Reading mutations in a minibinder against a SnoaL-like protein

The target is a SnoaL-like domain-containing protein from Xanthomonas.

Target sequence: MTRPSTLAAAALLVAAAFAGNAGATSKDAASTDTCAEQPVPACNKRIVEAAFAQWQNGGSGIFETLLSPEVVWTIEGSGPSAGTLRGREVLVEAAVRPLSERLASPLRPVQQRIWADGEHVIVQWEGVATLRDGGSYRNRYAWIMRMADGKAVEVNAFLDLPAYDAVLQRGHRQLQRRASP

Starting minibinder: QAPPRSWFDLFERLYYVVKRIRELEAGPDAEDPATQREIERLEAEALRLALQIHAAVGDNPSAMERVARVLQ

This is the structural model for those sequences.
């Protein structure tokens, strides 16, 4: 009888996170487009515009819709949340889920501007959400995305990292209490 | 043997080590002794990576929460 369970000695974990991005299946209408008849920048711009419009209007799954599974995502700047993550799934686990777990309402863009040049699309956008502790989160982003086959394969992301990190700090009082019985 | 550029490099390595463990555990050869030895080796590596992350970020609670989630 071998029940390895595998577990690491991560006895201090308490992350019951139910992300705000749960639930709805997104419809990826932009991926069925005949973009091949348009110049690449116009096609890529339209794909990103559709994804952001859907997200703004209540859709979920923006990262699955927009990103290649093998995306290389660099969070620019400094601090504990800056760095490069290789893979959509690791990006979600390292950077997306920690934020979404602290939200009472999902993060949504409230305005965006989109440009395209060559194979790149730039999205400048502002996002808002409500926090589980009753506060609010607002941030302004720029995503510089290199597109291939209708998906982002490289992203350089700029945002107010101190504002992002402040949200991540708000949920840790529960973890700190559990680590100190 | 160059030092990692950020704790994200260590976190990424940990993520994929654990993913590999889960793939082997779910695969058809999970009960093979060779597969179990590989799982044990990967589990030891995951522990070393988690300790290296803790050394790099100290008691930063959000970083350690992200590590703990991967290990679940």
């Amino acid at each position: 009888m071998t029940r390895p369970s595998t577990l690491a000695a991560a006895a201090l974990l308490v992350a019951a996170a139910f992300a705000g991005n749960a639930g709805a299946t997104s419809k990826d209408a932009a991926s069925t487009d005949t973009c091949a008849e348009q110049p690449v920048p116009a096609c890529n711009k339209r794909i990103v515009e559709a994804a952001f419009a859907q997200w703004q209007n209540g859709g979920s799954g923006i990262f699955e819709t927009l990103l290649s599974p093998e995306v290389v995502w660099t969070i620019e700047g400094s601090g504990p949340s800056a760095g490069t993550l290789r893979g959509r799934e690791v990006l979600v686990e390292a950077a997306v889920r920690p934020l979404s777990e602290r939200l009472a309402s999902p993060l949504r863009p409230v305005q965006q501007r989109i440009w395209a040049d060559g194979e790149h699309v730039i999205v400048q956008w502002e996002g808002v959400a409500t926090l589980r502790d009753g506060g609010s989160y607002r941030n302004r982003y720029a995503w510089i995305m290199r597109m291939a086959d209708g998906k982002a394969v490289e992203v350089n992301a700029f945002l107010d990292l101190p504002a992002y990190d402040a949200v991540l700090q708000r949920g840790h009082r529960q973890l700190q209490r559990r680590a100190s019985p | 043997q160059a030092p990692p550029r950020s704790w994200f490099d260590l976190f990424e390595r940990l993520y994929y080590v654990v993913k590999r463990i889960r793939e082997l555990e779910a695969g058809p050869d999970a009960e093979d002794p060779a597969t179990q030895r590989e799982i044990e080796r990967l589990e030891a590596e995951a522990l070393r990576l988690a300790l290296q992350i803790h050394a790099a970020v100290g008691d930063n609670p959000s970083a350690m929460e992200r590590v703990a989630r991967v290990l679940q």

All structures and binding effects here are computed predictions, not measurements.

Q: Is the F8L/Y16K variant worse at binding the target than the starting design?

A: Yes, it is predicted to be worse. In the binder's first helix, Phe8 lies against target Ser81, Ala82, Gly83 and Leu85, while Tyr16 touches target Val90 and hydrogen-bonds to the Arg86 backbone. With both rings removed, no reliable complex emerges. The start remains the working design.

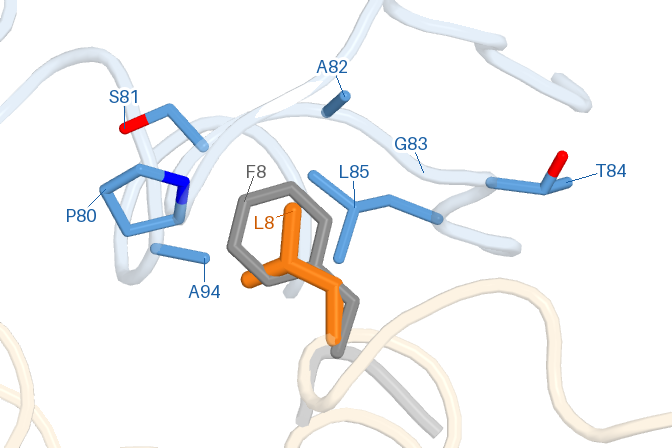
F8L beside target Ser81 to Leu85, with the old side chain gray, the new one orange and target residues blue. Dashes in these pictures mark polar contacts in a single prediction; some don't hold up in repeat predictions, and the text doesn't count them.

Q: Is the F8Y/E25K variant a poorer binder than the working design?

A: No, it is a better binder in the prediction, and becomes the working design. Binder Tyr8 keeps the phenylalanine's contacts, reaches target Thr84 and hydrogen-bonds to the Ser81 backbone, although bonds to the target's Arg86 backbone disappear. Binder position 25 makes no lasting contact before or after, but either mutation could contribute.

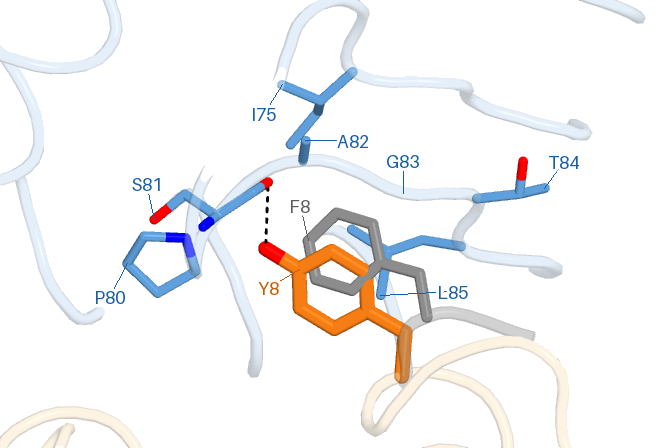
F8Y with target Ile75 and Pro80 to Leu85.

Q: Good or bad for binding: P28L/R66E?

A: Very bad, by prediction, so it is dropped. Binder Arg66, in the third helix, rests on target Ala94 and Pro98 and donates a hydrogen bond to the Ala94 backbone, which glutamate cannot do. Binder Pro28 sits in a loop with no stable target contact, making R66E the likelier cause, though the variant cannot be placed reliably.

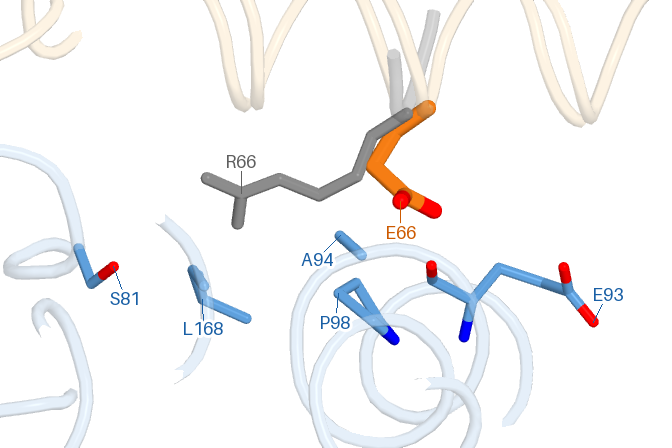
R66E near target Glu93, Ala94 and Pro98.

Q: Is R20S/R66W worse at binding the target than the working design?

A: Yes, it is predicted to be far worse and is discarded. Binder Arg20 has no regular partner on the target. At binder position 66, rigid tryptophan may not fit where flexible arginine does, but no trustworthy complex is available to check this.

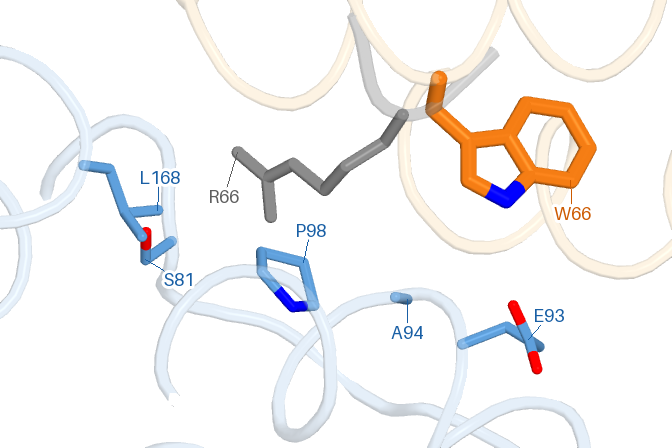
R66W laid onto the earlier pose, near target Ala94 and Pro98.

Q: Is E23D/R69Y a poorer binder than the working design?

A: Yes, it is modelled as poorer and is not kept. In the binder's third helix, Tyr69 still touches target Arg97 but replaces a salt bridge to Glu101 with a neutral hydrogen bond. The binder shifts, also losing salt bridges to target Arg86 and Glu89, so weaker charge pairing may be responsible. Binder position 23 stays out of steady contact.

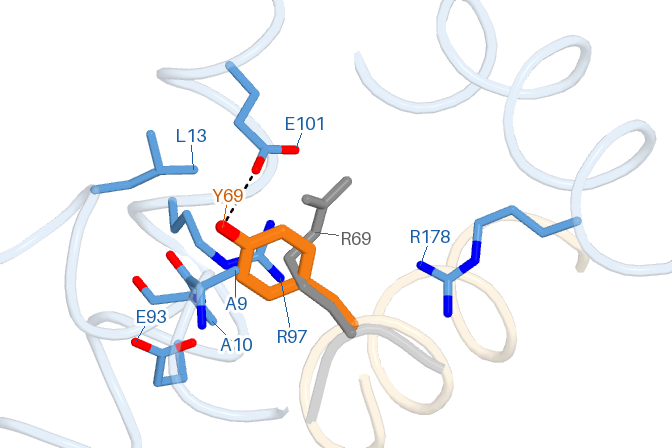
R69Y near target Arg97 and Glu101, with the old binder laid onto the new pose.

Q: Good or bad for binding: A2P/Y8F?

A: Neither: predicted binding is about the same, and the working design keeps Ala2 and Tyr8. Binder Phe8 gives up the bond to target Ser81, while bonds to the target's Arg86 backbone return. With binder position 2 uninvolved at the interface, this suggests that the ring matters more than its hydroxyl.

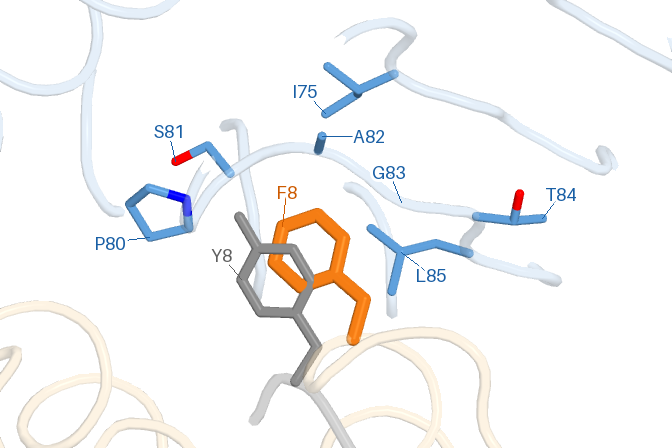
Y8F alongside target Ser81 to Leu85.

Q: Is E65I/A68E worse at binding the target than the working design?

A: No, it is predicted to be better, and both mutations carry forward. In the third helix, binder Ile65 trades a salt bridge with target Arg102 for packing against Arg102, Leu168 and His172. Binder Glu68 hydrogen-bonds to target His172, where alanine had no lasting contact. The binder shifts, its Ser62 gaining a bond to target Asp165 and its Glu12 leaving target Arg86. Together, the new contacts seem to outweigh the lost charge pairs.

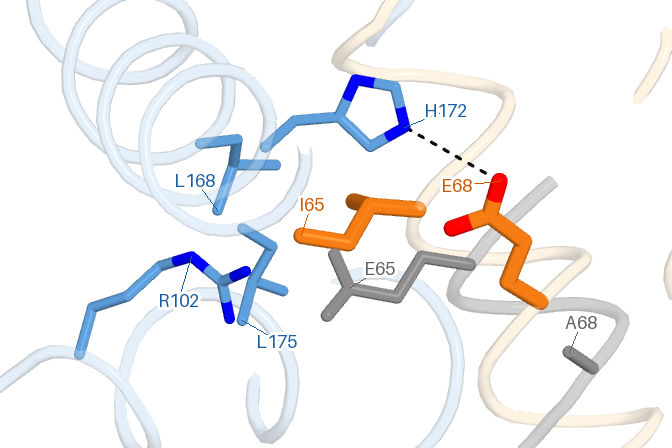
E65I/A68E with target Arg102, Leu168 and His172.

Q: Is S6G/Y8L a poorer binder than the working design?

A: Yes, a far poorer one by prediction, so it is set aside. Binder Tyr8 covers target Ser81 through Leu85 and Ala94, whereas leucine reaches only Gly83, and the binder moves. Gly6, in a binder loop, also loses serine's faint contacts. Leucine probably lacks the broad, flat face that this stretch suits.

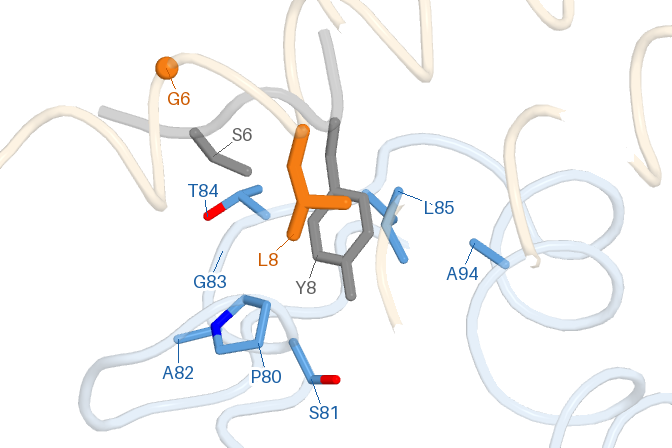
S6G/Y8L near target Pro80 to Leu85.

Q: Good or bad for binding: F11L/N60L?

A: Bad, with a large predicted loss, and neither is kept. Phe11, in the binder's first helix, nestles against target Val90, Glu93 and Ala94, and the binder's loop residue Asn60 meets target Pro80. The variant has no dependable placement, so the damage could come from either site.

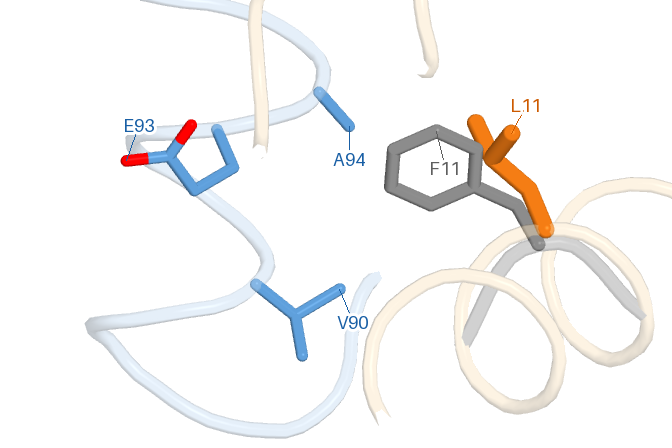
F11L laid onto the earlier pose, beside target Val90, Glu93 and Ala94.

Q: Is Y8L/V17A worse at binding the target than the working design?

A: Yes, it is computed to be much worse and is dropped. Binder Leu8 touches only target Ser81 and Gly83, without the hydrogen bond, while binder position 17 has no steady contact either way. Another loss with leucine, beside a different companion mutation, strengthens the case for a ring at position 8.

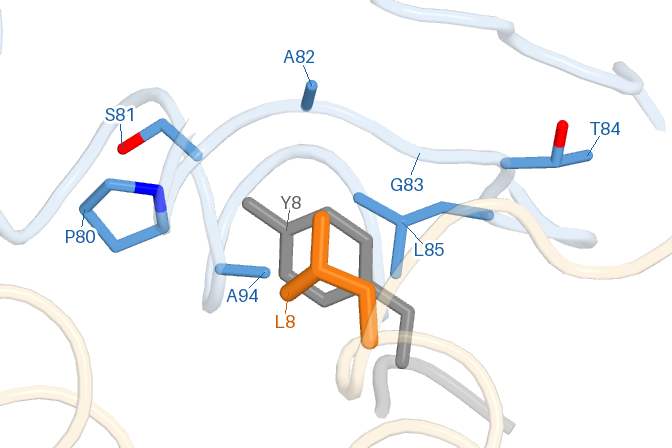
Y8L with target Ser81, Gly83 and Leu85.

Q: Is W7L/Y8R a poorer binder than the working design?

A: Yes, it is expected to be far poorer and is rejected. The hydrogen bond from binder Trp7 to the target's Pro80 backbone disappears, and the binder docks differently. Its Leu7 now meets target Glu89 and Val90, and its Arg8 lies on target Glu93, near the like charge of Arg97. The two aromatic residues probably help set the binder's orientation.

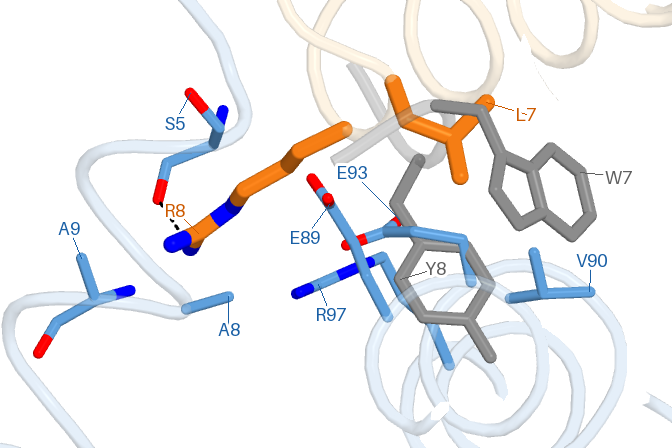
W7L/Y8R near target Glu89, Val90, Glu93 and Arg97, with the old binder laid onto the new pose.

Q: Good or bad for binding: E12T/H54K?

A: Good, according to the prediction, and this becomes the working design. Binder Thr12 touches target Val90 just as glutamate did, and position 54, in the binder's second helix, has no stable contact before or after. Binder Tyr15 gains contact with Val90 as binder Tyr16 loses it. These contacts do not explain the gain.

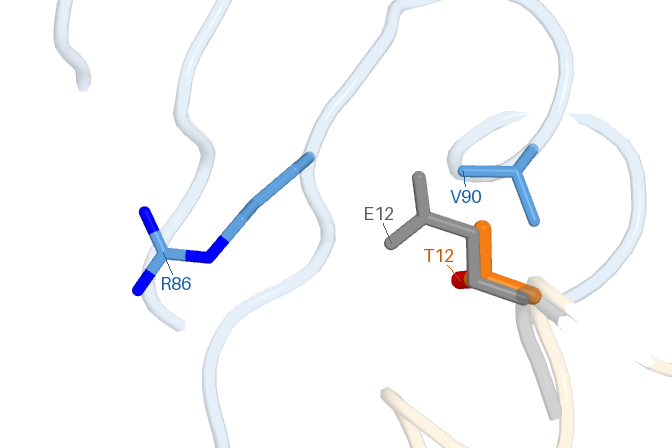
E12T beside target Arg86 and Val90.

Q: Is S62N/R66I worse at binding the target than the working design?

A: Yes, predicted binding is far worse, so neither stays. Binder Ser62 hydrogen-bonds to target Ser81 and Asp165, and binder Arg66 to target Ser81, Tyr164 and the Ala94 backbone. The replacements retain some packing but none of these bonds, suggesting that this patch needs well-placed polar groups.

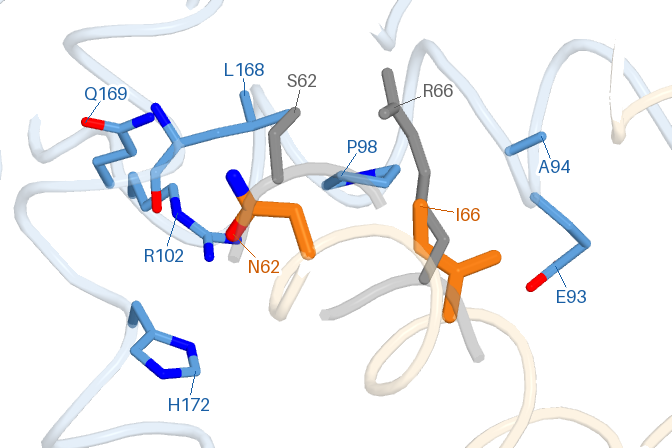
S62N/R66I near target Ala94, Pro98 and Leu168.

Q: Is Y15M/E68Y a poorer binder than the working design?

A: Yes, it is modelled as poorer and is left behind. In the first helix, binder Met15 preserves packing against target Glu89, Val90 and Glu93 but has no hydroxyl to bond with Glu89. Binder Tyr68 only grazes target His172 and Leu175, losing glutamate's bond to His172. Either missing bond could account for the decline.

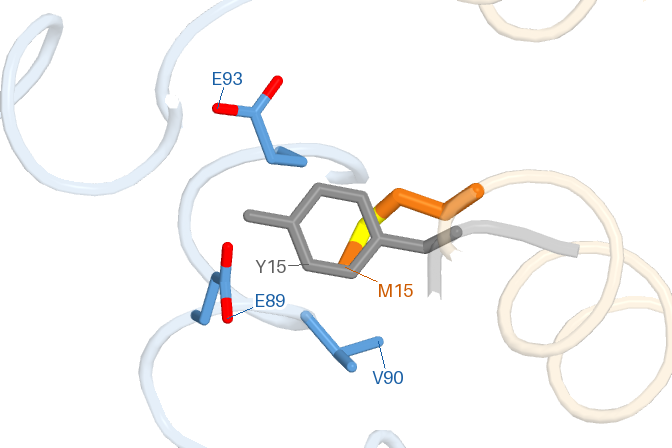
Y15M with target Glu89, Val90 and Glu93.

Q: Good or bad for binding: Y8E/R69K?

A: Very bad in the prediction, and the working design stands. Glutamate replaces the binder's ring at position 8 with a charge, and lysine may not reproduce binder Arg69's salt bridges to both target Glu93 and Glu101. With no credible complex for the variant, both explanations are tentative.

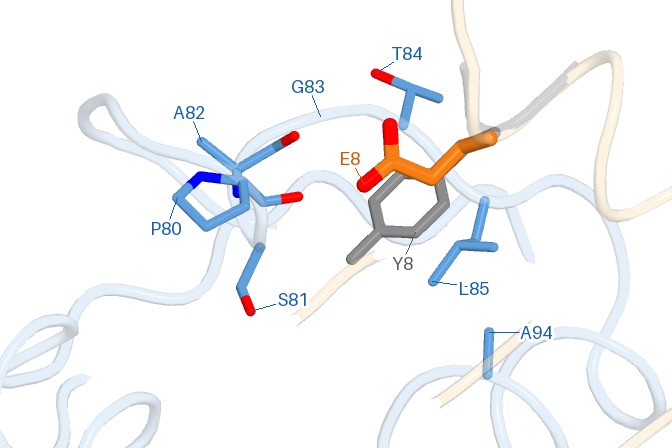
Y8E laid onto the earlier pose, beside target Pro80 to Leu85.

Q: Is A63G/I65N worse at binding the target than the working design?

A: Yes, it is predicted to be much worse and is not adopted. Binder Asn65 bonds to the target's Leu168 backbone but loses isoleucine's packing against Arg102, Leu168 and His172, probably a poor exchange. Binder Gly63 gives up a light touch on target Pro80 and may also loosen the helix.

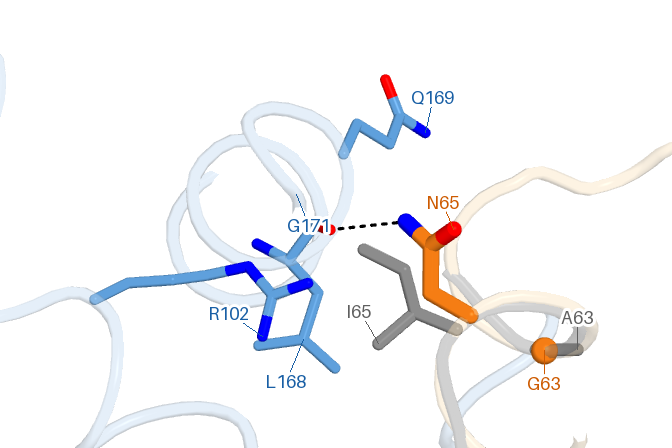
A63G/I65N near target Arg102 and Leu168, with the old binder laid onto the new pose.

The best design overall carries F8Y/E12T/E25K/H54K/E65I/A68E and is predicted to bind far better than the start, with a confidently modelled interface.

Final sequence: QAPPRSWYDLFTRLYYVVKRIRELKAGPDAEDPATQREIERLEAEALRLALQIKAAVGDNPSAMIRVERVLQ

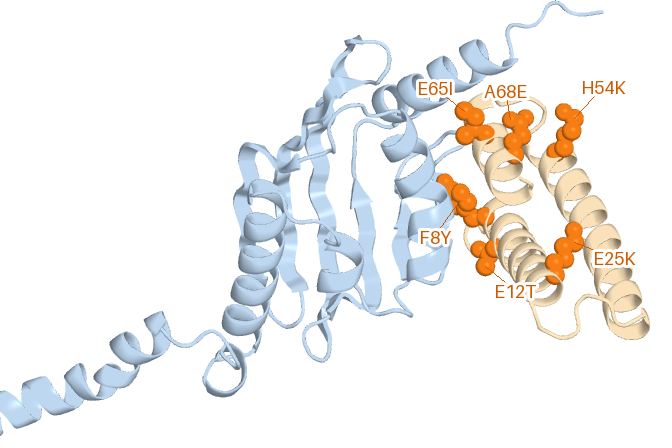
The whole final complex, with the target pale blue, the binder pale orange and side chains that differ from the start as orange spheres.

The predictions favor aromatic residues along the binder's first helix. The clearest case is position 8, where tyrosine or phenylalanine covers the target stretch from Ser81 to Leu85. Binder Trp7 bonds to target Pro80, binder Phe11 covers target Val90 and Ala94, and binder Tyr15 and Lys19 pair with target Glu89.

On the binder's third helix, they favor small, polar Ser62 by target Asp165, hydrophobic Ile65 against target Leu168, and Glu68 bonded to target His172. They also favor keeping binder Arg66 for its hydrogen bonds and Arg69 for the target's acidic Glu93 and Glu101.

The changes to avoid are leucine or a charge at binder position 8, removal of the rings at 7, 11 or 15, replacement of either arginine, and asparagine at 62 or 65. Because mutations come in pairs throughout, each of these single-position preferences remains an inference.